# Fitting a minibinder to a Morganellaceae phage protein

This site on a phage protein from Morganellaceae poses a mixed chemical problem. Positively charged arginines and lysines sit among aromatic rings and exposed backbone, so a binder must negotiate charge, shape and hydrogen bonding at once.

Target sequence: MNMTQKTPWNPCQKAIQRVKDPLPIPTECHYCNGDVTIAHHENVFGKAYSKWPWLYICTECRAYVGMHPFTDIPLGTLADKATRNARMSGHRHFEEMRDKIGFERTDAYKFLAKRLGINFRKCHFGWFDIDTCYRAKEICENMIIKRGSNYE

Starting minibinder, 92 residues: MNEEIEKYINSLIDRILANPEKREIAQRYANEDDDDDDDDYFSDSLKSDLGSYFYKDYRENMGSLDEDDDELGFMEAHFEFFLFYLEERISQ

Predicted complex (target, then binder):
Amino acid sequence: MNMTQKTPWNPCQKAIQRVKDPLPIPTECHYCNGDVTIAHHENVFGKAYSKWPWLYICTECRAYVGMHPFTDIPLGTLADKATRNARMSGHRHFEEMRDKIGFERTDAYKFLAKRLGINFRKCHFGWFDIDTCYRAKEICENMIIKRGSNYE
Amino acid sequence: MNEEIEKYINSLIDRILANPEKREIAQRYANEDDDDDDDDYFSDSLKSDLGSYFYKDYRENMGSLDEDDDELGFMEAHFEFFLFYLEERISQ
């Protein structure tokens, strides 16, 4: 398989088929209604952070999201900096909760999805808006605190 | 940059395949051609086990955080690269 010639404009069809619940390609920014374009990491960050260094980015407010490797399928929804920070913070708390409680990863996501009131298959931090990220973080923090209380 | 990530991913794959229990999970994942049944839960279970290995190891070895603008996105993309390289390694 010759992956060195693939781009978002000529993606790997096998890679596309492996994405089970693909999100639609964003064409308009949900923050500001600006146009969305494909950009290379070097043009946005000054260097590449991935072997698939491509983003969907709003030309006006510069909210962005990466792509599943070798595909043109977004990894999540466009996110501004505050949302990206909240996504990472939520994910860290989720992984900390999972480690401290001893959750299997799938069971932890089911627990989180239930508490968020969303479908388990849509429970991805890269899909969360900022408010959902804050709720996820709080849920995980409360579960960790509850475990600490049980030590007493 | 790209070579450092690839070196890390191959190192992790080496360590997983050297552990018999993890190797079996990886082999089952790589040989799973079907789990398009309507039971996404089973397919997610094998991928989830591999994710548990990846995210814990990545956090300990690569995740000294640091001002990355999209750390979660990069980490998730690297997990998918890990899965891709793992499948290639096992099929050889």

All structures and outcomes here are computed, with no experiment behind them. Every swap is in the binder and is made on the best design so far.

## 1. Tyr55Lys/Phe81Met

Computed scoring places Tyr55Lys/Phe81Met about level with the starting design. Tyr55 lay against target Arg105. Lysine gains a salt bridge to target Glu95 but puts positive charge near that arginine, a possible trade-off. Met81, still hydrophobic, keeps the phenylalanine's contacts with target Lys51, Pro69 and Phe70, though it misses Trp52.

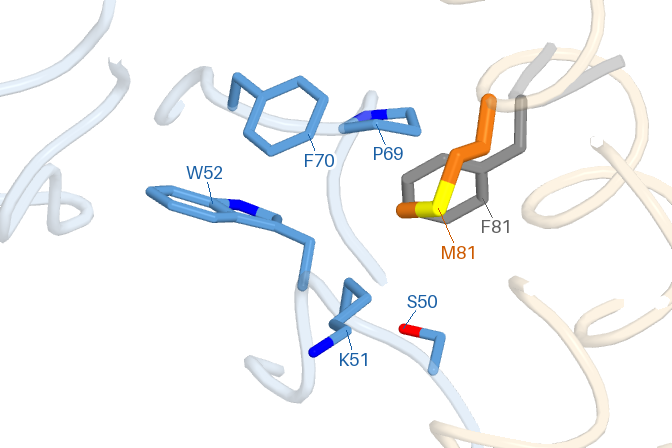
Phe81Met beside target Lys51, Trp52, Pro69 and Phe70, with the old side chain gray, the new one orange and target residues blue. Only one of the repeated predictions is pictured each time, with dashes for its possible hydrogen bonds; the text counts only contacts that most of the models share.

## 2. Tyr55Gln/Ala77Phe

The Tyr55Gln/Ala77Phe variant is predicted to bind far less strongly than the starting design. Gln55 loses touch with the target. Ala77 only grazed it, whereas phenylalanine presses against target His41, Leu55, Gly66 and Leu75. The binder shifts, suggesting that the ring may not fit comfortably.

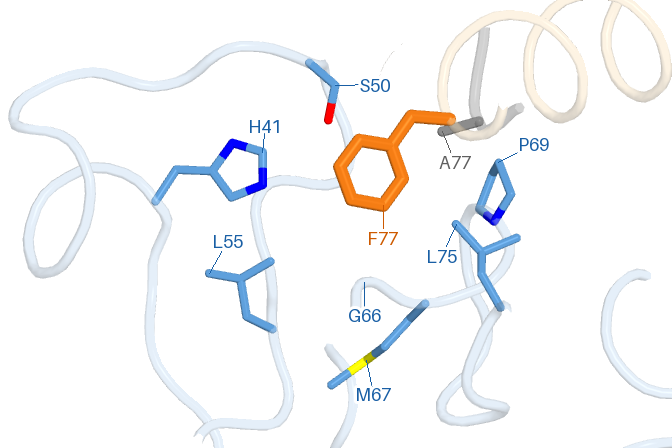
Ala77Phe among target His41, Leu55, Gly66 and Leu75.

## 3. Asp70Glu/Leu72Met

Given Asp70Glu/Leu72Met, the binder is expected to bind much worse. The longer Glu70 leaves target Tyr64 and Arg84 for Phe45 and Tyr49. Branched Leu72 nestled among target Arg87, Met88, His91 and Phe125, while methionine keeps only Met88. Even conservative swaps can disturb a fit.

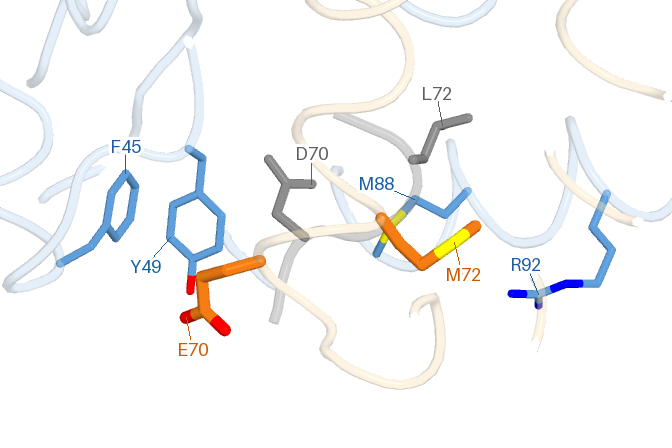
Leu72Met and Asp70Glu near target Phe45, Tyr49 and Met88, with the old binder overlaid on the new pose.

## 4. Glu32Ile/Glu67Lys/Ala77His

In predicted binding, Glu32Ile/Glu67Lys/Ala77His outperforms the starting design, and all three swaps carry forward. Position 32 makes no steady contact either way, and Lys67 only brushes target Tyr49. His77 hydrogen-bonds to target Ser50 and the backbone of Trp52 and Met67, while resting against Pro69 and Leu75.

Unlike phenylalanine, histidine has ring nitrogens to satisfy these polar groups. That makes it the likeliest contributor, though it is never tried alone.

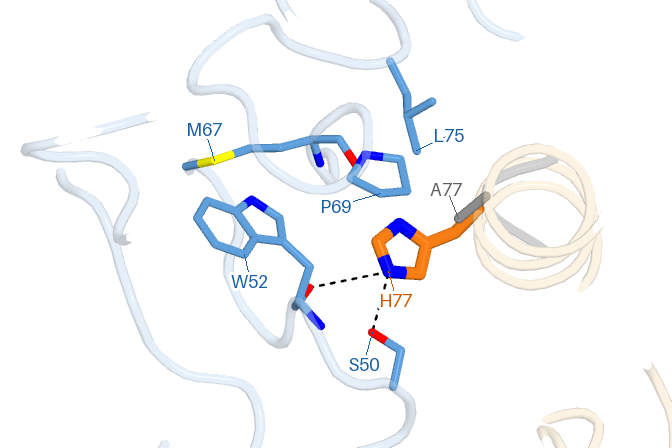
Ala77His with target Ser50, Trp52, Met67, Pro69 and Leu75.

## 5. Tyr41Val/His78Phe/Glu80Lys

Should the binder carry Tyr41Val/His78Phe/Glu80Lys, its predicted affinity holds about steady. Val41 no longer reaches target Phe120. Phe78 trades a hydrogen bond to target Tyr49's backbone for packing, and Lys80 similarly trades one to target His68. The added packing may offset the lost bonds.

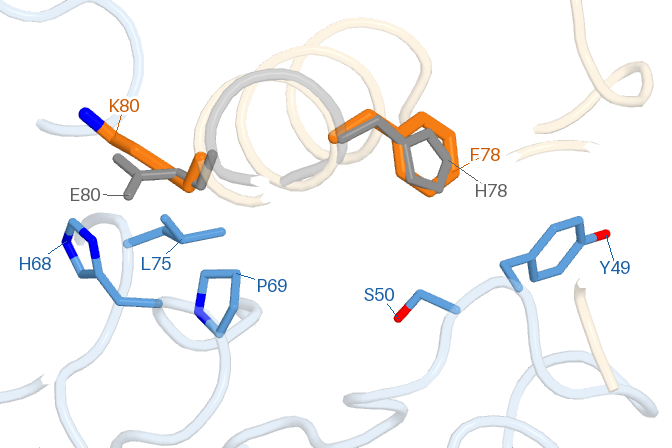
Glu80Lys and His78Phe near target Tyr49, His68, Pro69 and Leu75.

## 6. Tyr55Glu/Gly73Tyr/Phe74Ser

Tyr55Glu/Gly73Tyr/Phe74Ser comes out far behind the best design so far in the predictions. Glu55 forms salt bridges with target Arg98 and Arg105 but sits near the like-charged Glu95. Tyr73 adds bulk against target Tyr49 and Ser50, and the pose moves. Ser74 abandons target Phe45 and Tyr49, a loss of aromatic packing that may outweigh the new bridges.

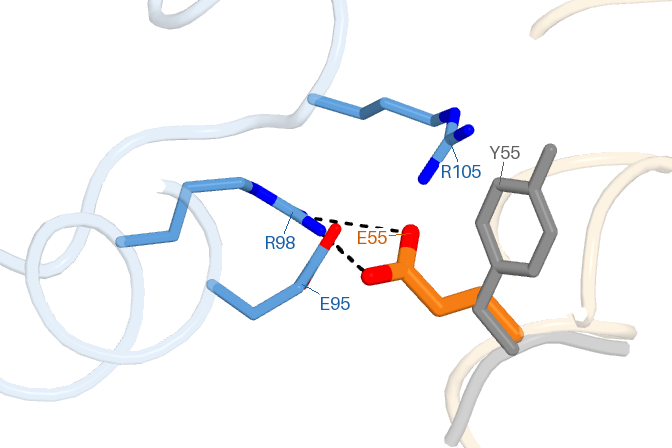
Tyr55Glu near target Glu95, Arg98 and Arg105, with the old binder overlaid on the new pose.

## 7. Asp69Glu/Asp70Gly/Phe74Ile

Modelling puts Asp69Glu/Asp70Gly/Phe74Ile below the best design so far. Glu69 loses the aspartate's salt bridge and backbone hydrogen bond to target Arg84, and Gly70 gives up target Tyr64 and Arg84. Ile74 retains target Tyr49 but not Phe45, hinting that a greasy side chain cannot fully replace a flat ring.

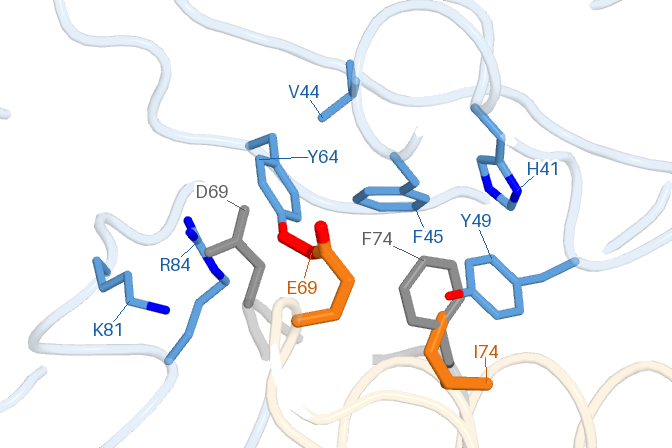
Asp69Glu and Phe74Ile with target Phe45, Tyr49 and Arg84.

## 8. Ile5Trp/Arg59Phe/Asp70Leu

The Ile5Trp/Arg59Phe/Asp70Leu variant should bind about as strongly as the best design so far, by prediction. Where isoleucine hardly made contact, Trp5 covers target Tyr49, Ser50 and Lys51. Phe59 loses a hydrogen bond to target His91 but removes a like charge beside Arg92. Leu70 leaves target Tyr64 and Arg84 for Met88. The pose shifts, and gains and losses apparently cancel.

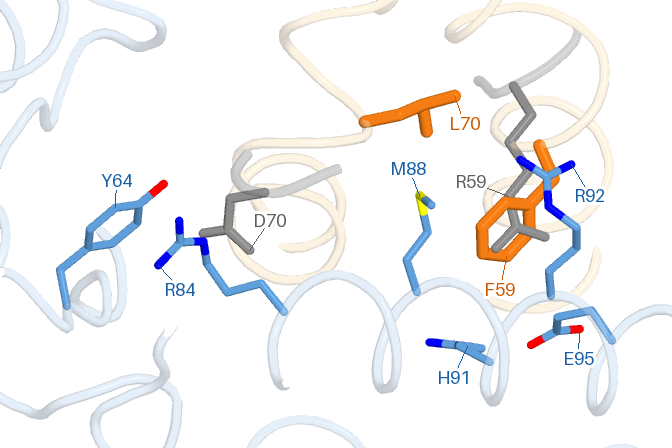
Arg59Phe and Asp70Leu with target Tyr64, Arg84, Met88, His91 and Arg92.

## 9. Gly73Glu/Phe84Tyr

With Gly73Glu/Phe84Tyr, the model expects the binder to bind worse. Glu73, replacing a glycine that hardly touched, contacts target Val65 and hydrogen-bonds to Gly66's backbone. Tyr84 meets target Phe70 as phenylalanine did. These contacts do not explain the drop, although burying a carboxylate could be costly.

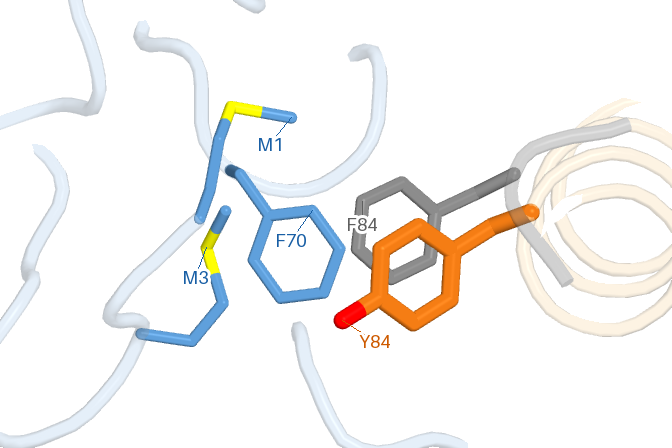
Phe84Tyr beside target Met1, Met3 and Phe70.

## 10. Asn10His/Arg59Lys

Computed binding for Asn10His/Arg59Lys roughly parallels the best design so far. Position 10 stays off the interface. Lys59 drops the arginine's hydrogen bond to target His91, along with its like-charge contact with Arg92, so that arginine probably contributes little overall.

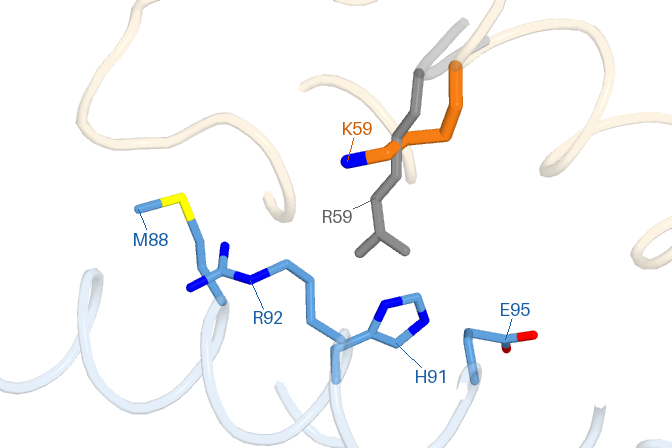
Arg59Lys near target His91 and Arg92.

## 11. Ser52Tyr/Asp70Val/Phe81His

Put Ser52Tyr/Asp70Val/Phe81His in the binder and its predicted affinity falls. Tyr52 reaches target Arg98 and Asp99, improving on serine's glancing contact, but Val70 loses target Tyr64 and Arg84. The more polar His81 also lets go of target Phe70, which methionine kept in design 1. Either loss could be responsible.

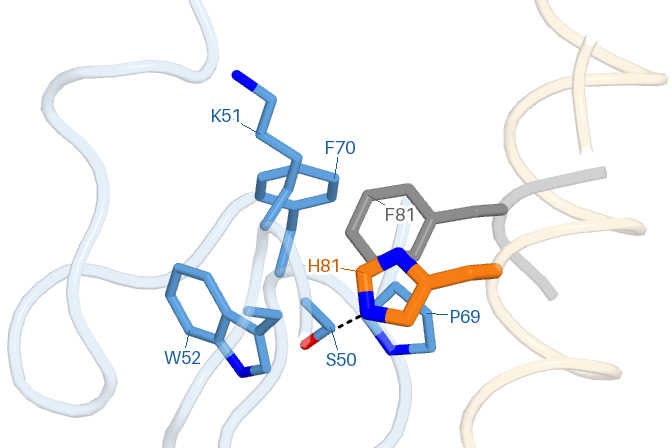
Phe81His beside target Lys51, Trp52, Pro69 and Phe70.

## 12. Ser45Ala/Tyr55Gly

Ser45Ala/Tyr55Gly is predicted to come out about even with the best design so far. Gly55 surrenders the tyrosine's packing on target His91 and Arg105. Meanwhile, binder Ala45 settles against that arginine and binder Asp49 forms a salt bridge to it. The tyrosine seems dispensable, at least when neighbours step in.

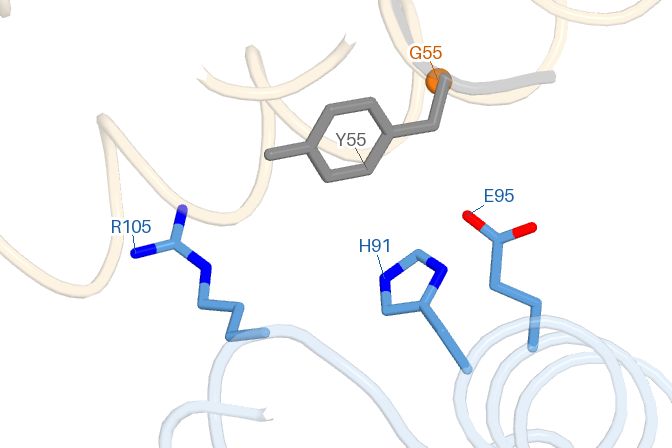
Tyr55Gly with target His91, Glu95 and Arg105.

## 13. Ser48Gln/Gly51Arg

The calculation ranks Ser48Gln/Gly51Arg alongside the best design so far. Both original residues only skimmed the target. Gln48 now lies against target Thr106 and Tyr109, while Arg51 just grazes Tyr109. The extra reach brings no evident benefit.

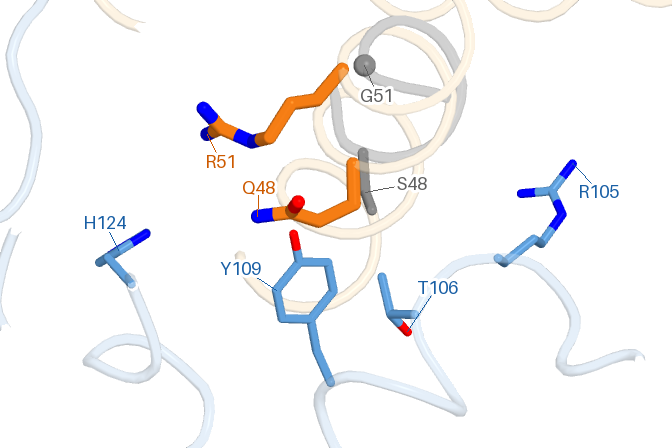
Ser48Gln and Gly51Arg near target Arg105, Thr106 and Tyr109.

## 14. Phe74Glu/Met75Glu

Phe74Glu/Met75Glu is modelled as binding far less strongly than the best design so far. Glu75 gains a salt bridge to target Arg92, where methionine made little contact. Glu74, however, loses target Phe45 and places a charge against Tyr49. Once again, a salt bridge seems poor compensation for the ring.

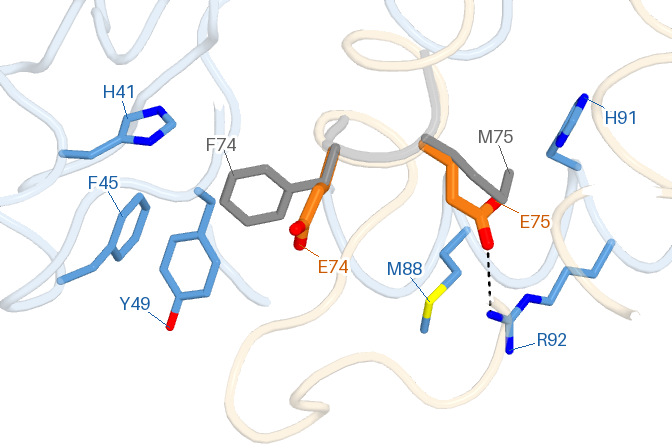
Phe74Glu and Met75Glu with target Phe45, Tyr49 and Arg92.

## 15. Asp44Lys/Ser52Asp

Given Asp44Lys/Ser52Asp, the binder is predicted to bind better, and both swaps are kept. Asp44 had no steady partner, whereas lysine lies against target Phe120 and Arg121, presumably using its hydrocarbon stem. Asp52 turns a faint contact into a salt bridge with target Arg98 and packing on Arg105. An acid suits this basic patch, though either swap could drive the gain.

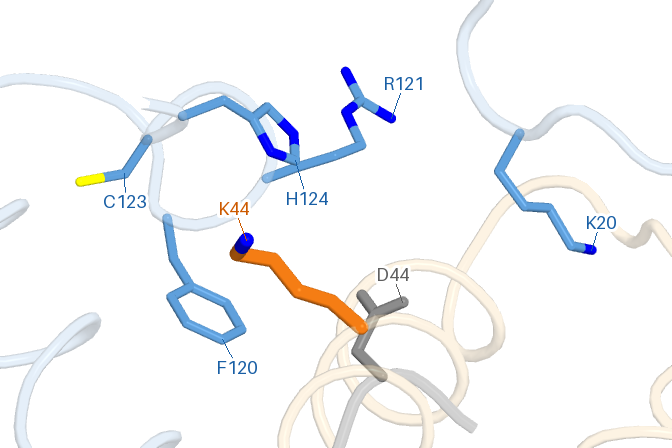
Asp44Lys beside target Phe120 and Arg121.

## 16. Asp40Ala/Ser48Asn

The predicted binding of Asp40Ala/Ser48Asn surpasses the best design so far, so this pair also carries forward. Ala40 still touches target Arg121 but forfeits the salt bridge. Ser48 rested on target Thr106; asparagine hydrogen-bonds to it and also contacts Arg105. Its short amide may fit better than design 13's glutamine, although the accompanying swaps differ.

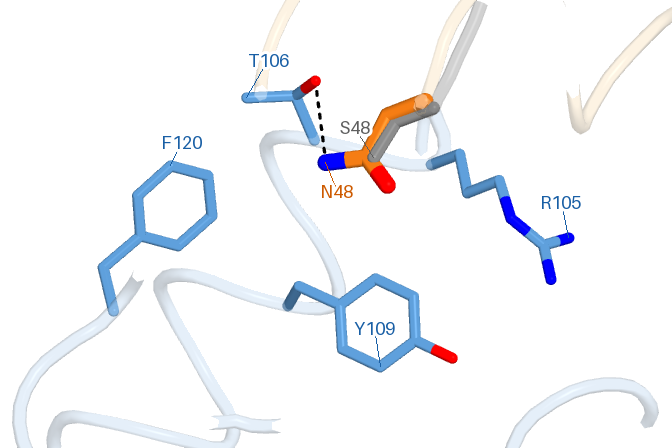
Ser48Asn beside target Arg105 and Thr106.

## 17. Asp70Trp/Glu87Tyr

With Asp70Trp/Glu87Tyr, computed affinity drops sharply. Asp70 hydrogen-bonded to target Tyr64 and lay against Arg84, while the bulky tryptophan only grazes Met88. Tyr87 stays against target Arg18 but cannot form the glutamate's salt bridge. Both swaps remove an acid beside an arginine, and both may contribute.

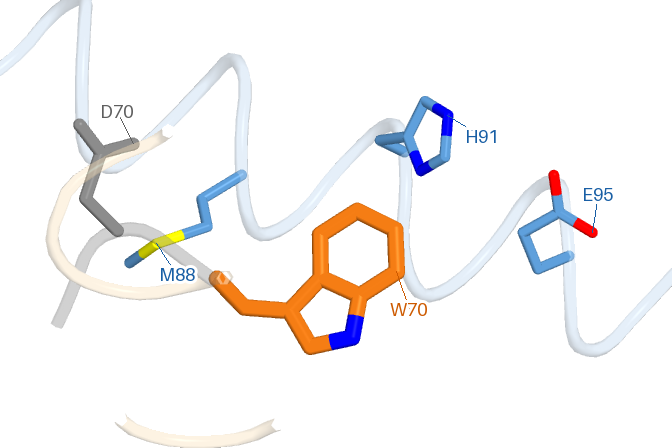
Asp70Trp near target Met88 and His91, with the old binder overlaid on the new pose.

## What the target wants

The best overall is design 16, combining Glu32Ile/Asp40Ala/Asp44Lys/Ser48Asn/Ser52Asp/Glu67Lys/Ala77His. It is predicted to bind far better than the start, with a confidently modelled interface.

Final sequence: MNEEIEKYINSLIDRILANPEKREIAQRYANIDDDDDDDAYFSKSLKNDLGDYFYKDYRENMGSLDKDDDELGFMEHHFEFFLFYLEERISQ

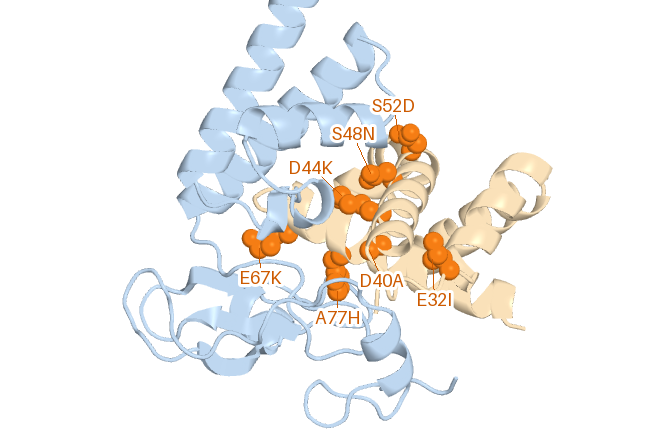
The final complex, with the target pale blue, the binder pale orange and side chains that differ from the start as orange spheres.

The predictions favor an interface built around the binder's fourth helix, though no swap was tried alone. They favor aromatic Phe74 against target Phe45 and Tyr49, branched Leu72 against target Met88 and His91, and hydrophobic side chains at 81 and 84 against target Phe70. At binder position 77, they prefer a ring that can hydrogen-bond to target Ser50 and nearby backbone.

Around this core, they favor well-placed acids: binder Asp52 by target Arg98, Asp70 by target Tyr64 and Arg84, and Glu87 by target Arg18. Binder Asn48 supplies a short amide for target Thr106, and Lys44 a long stem for target Phe120. Binder positions 55 and 59 look more forgiving.

The predictions argue against removing the binder's Phe74 ring, adding large side chains at Gly73, or replacing Asp70, where only the design carrying leucine held level. On this positively charged surface, new salt bridges do not appear to repay lost core packing.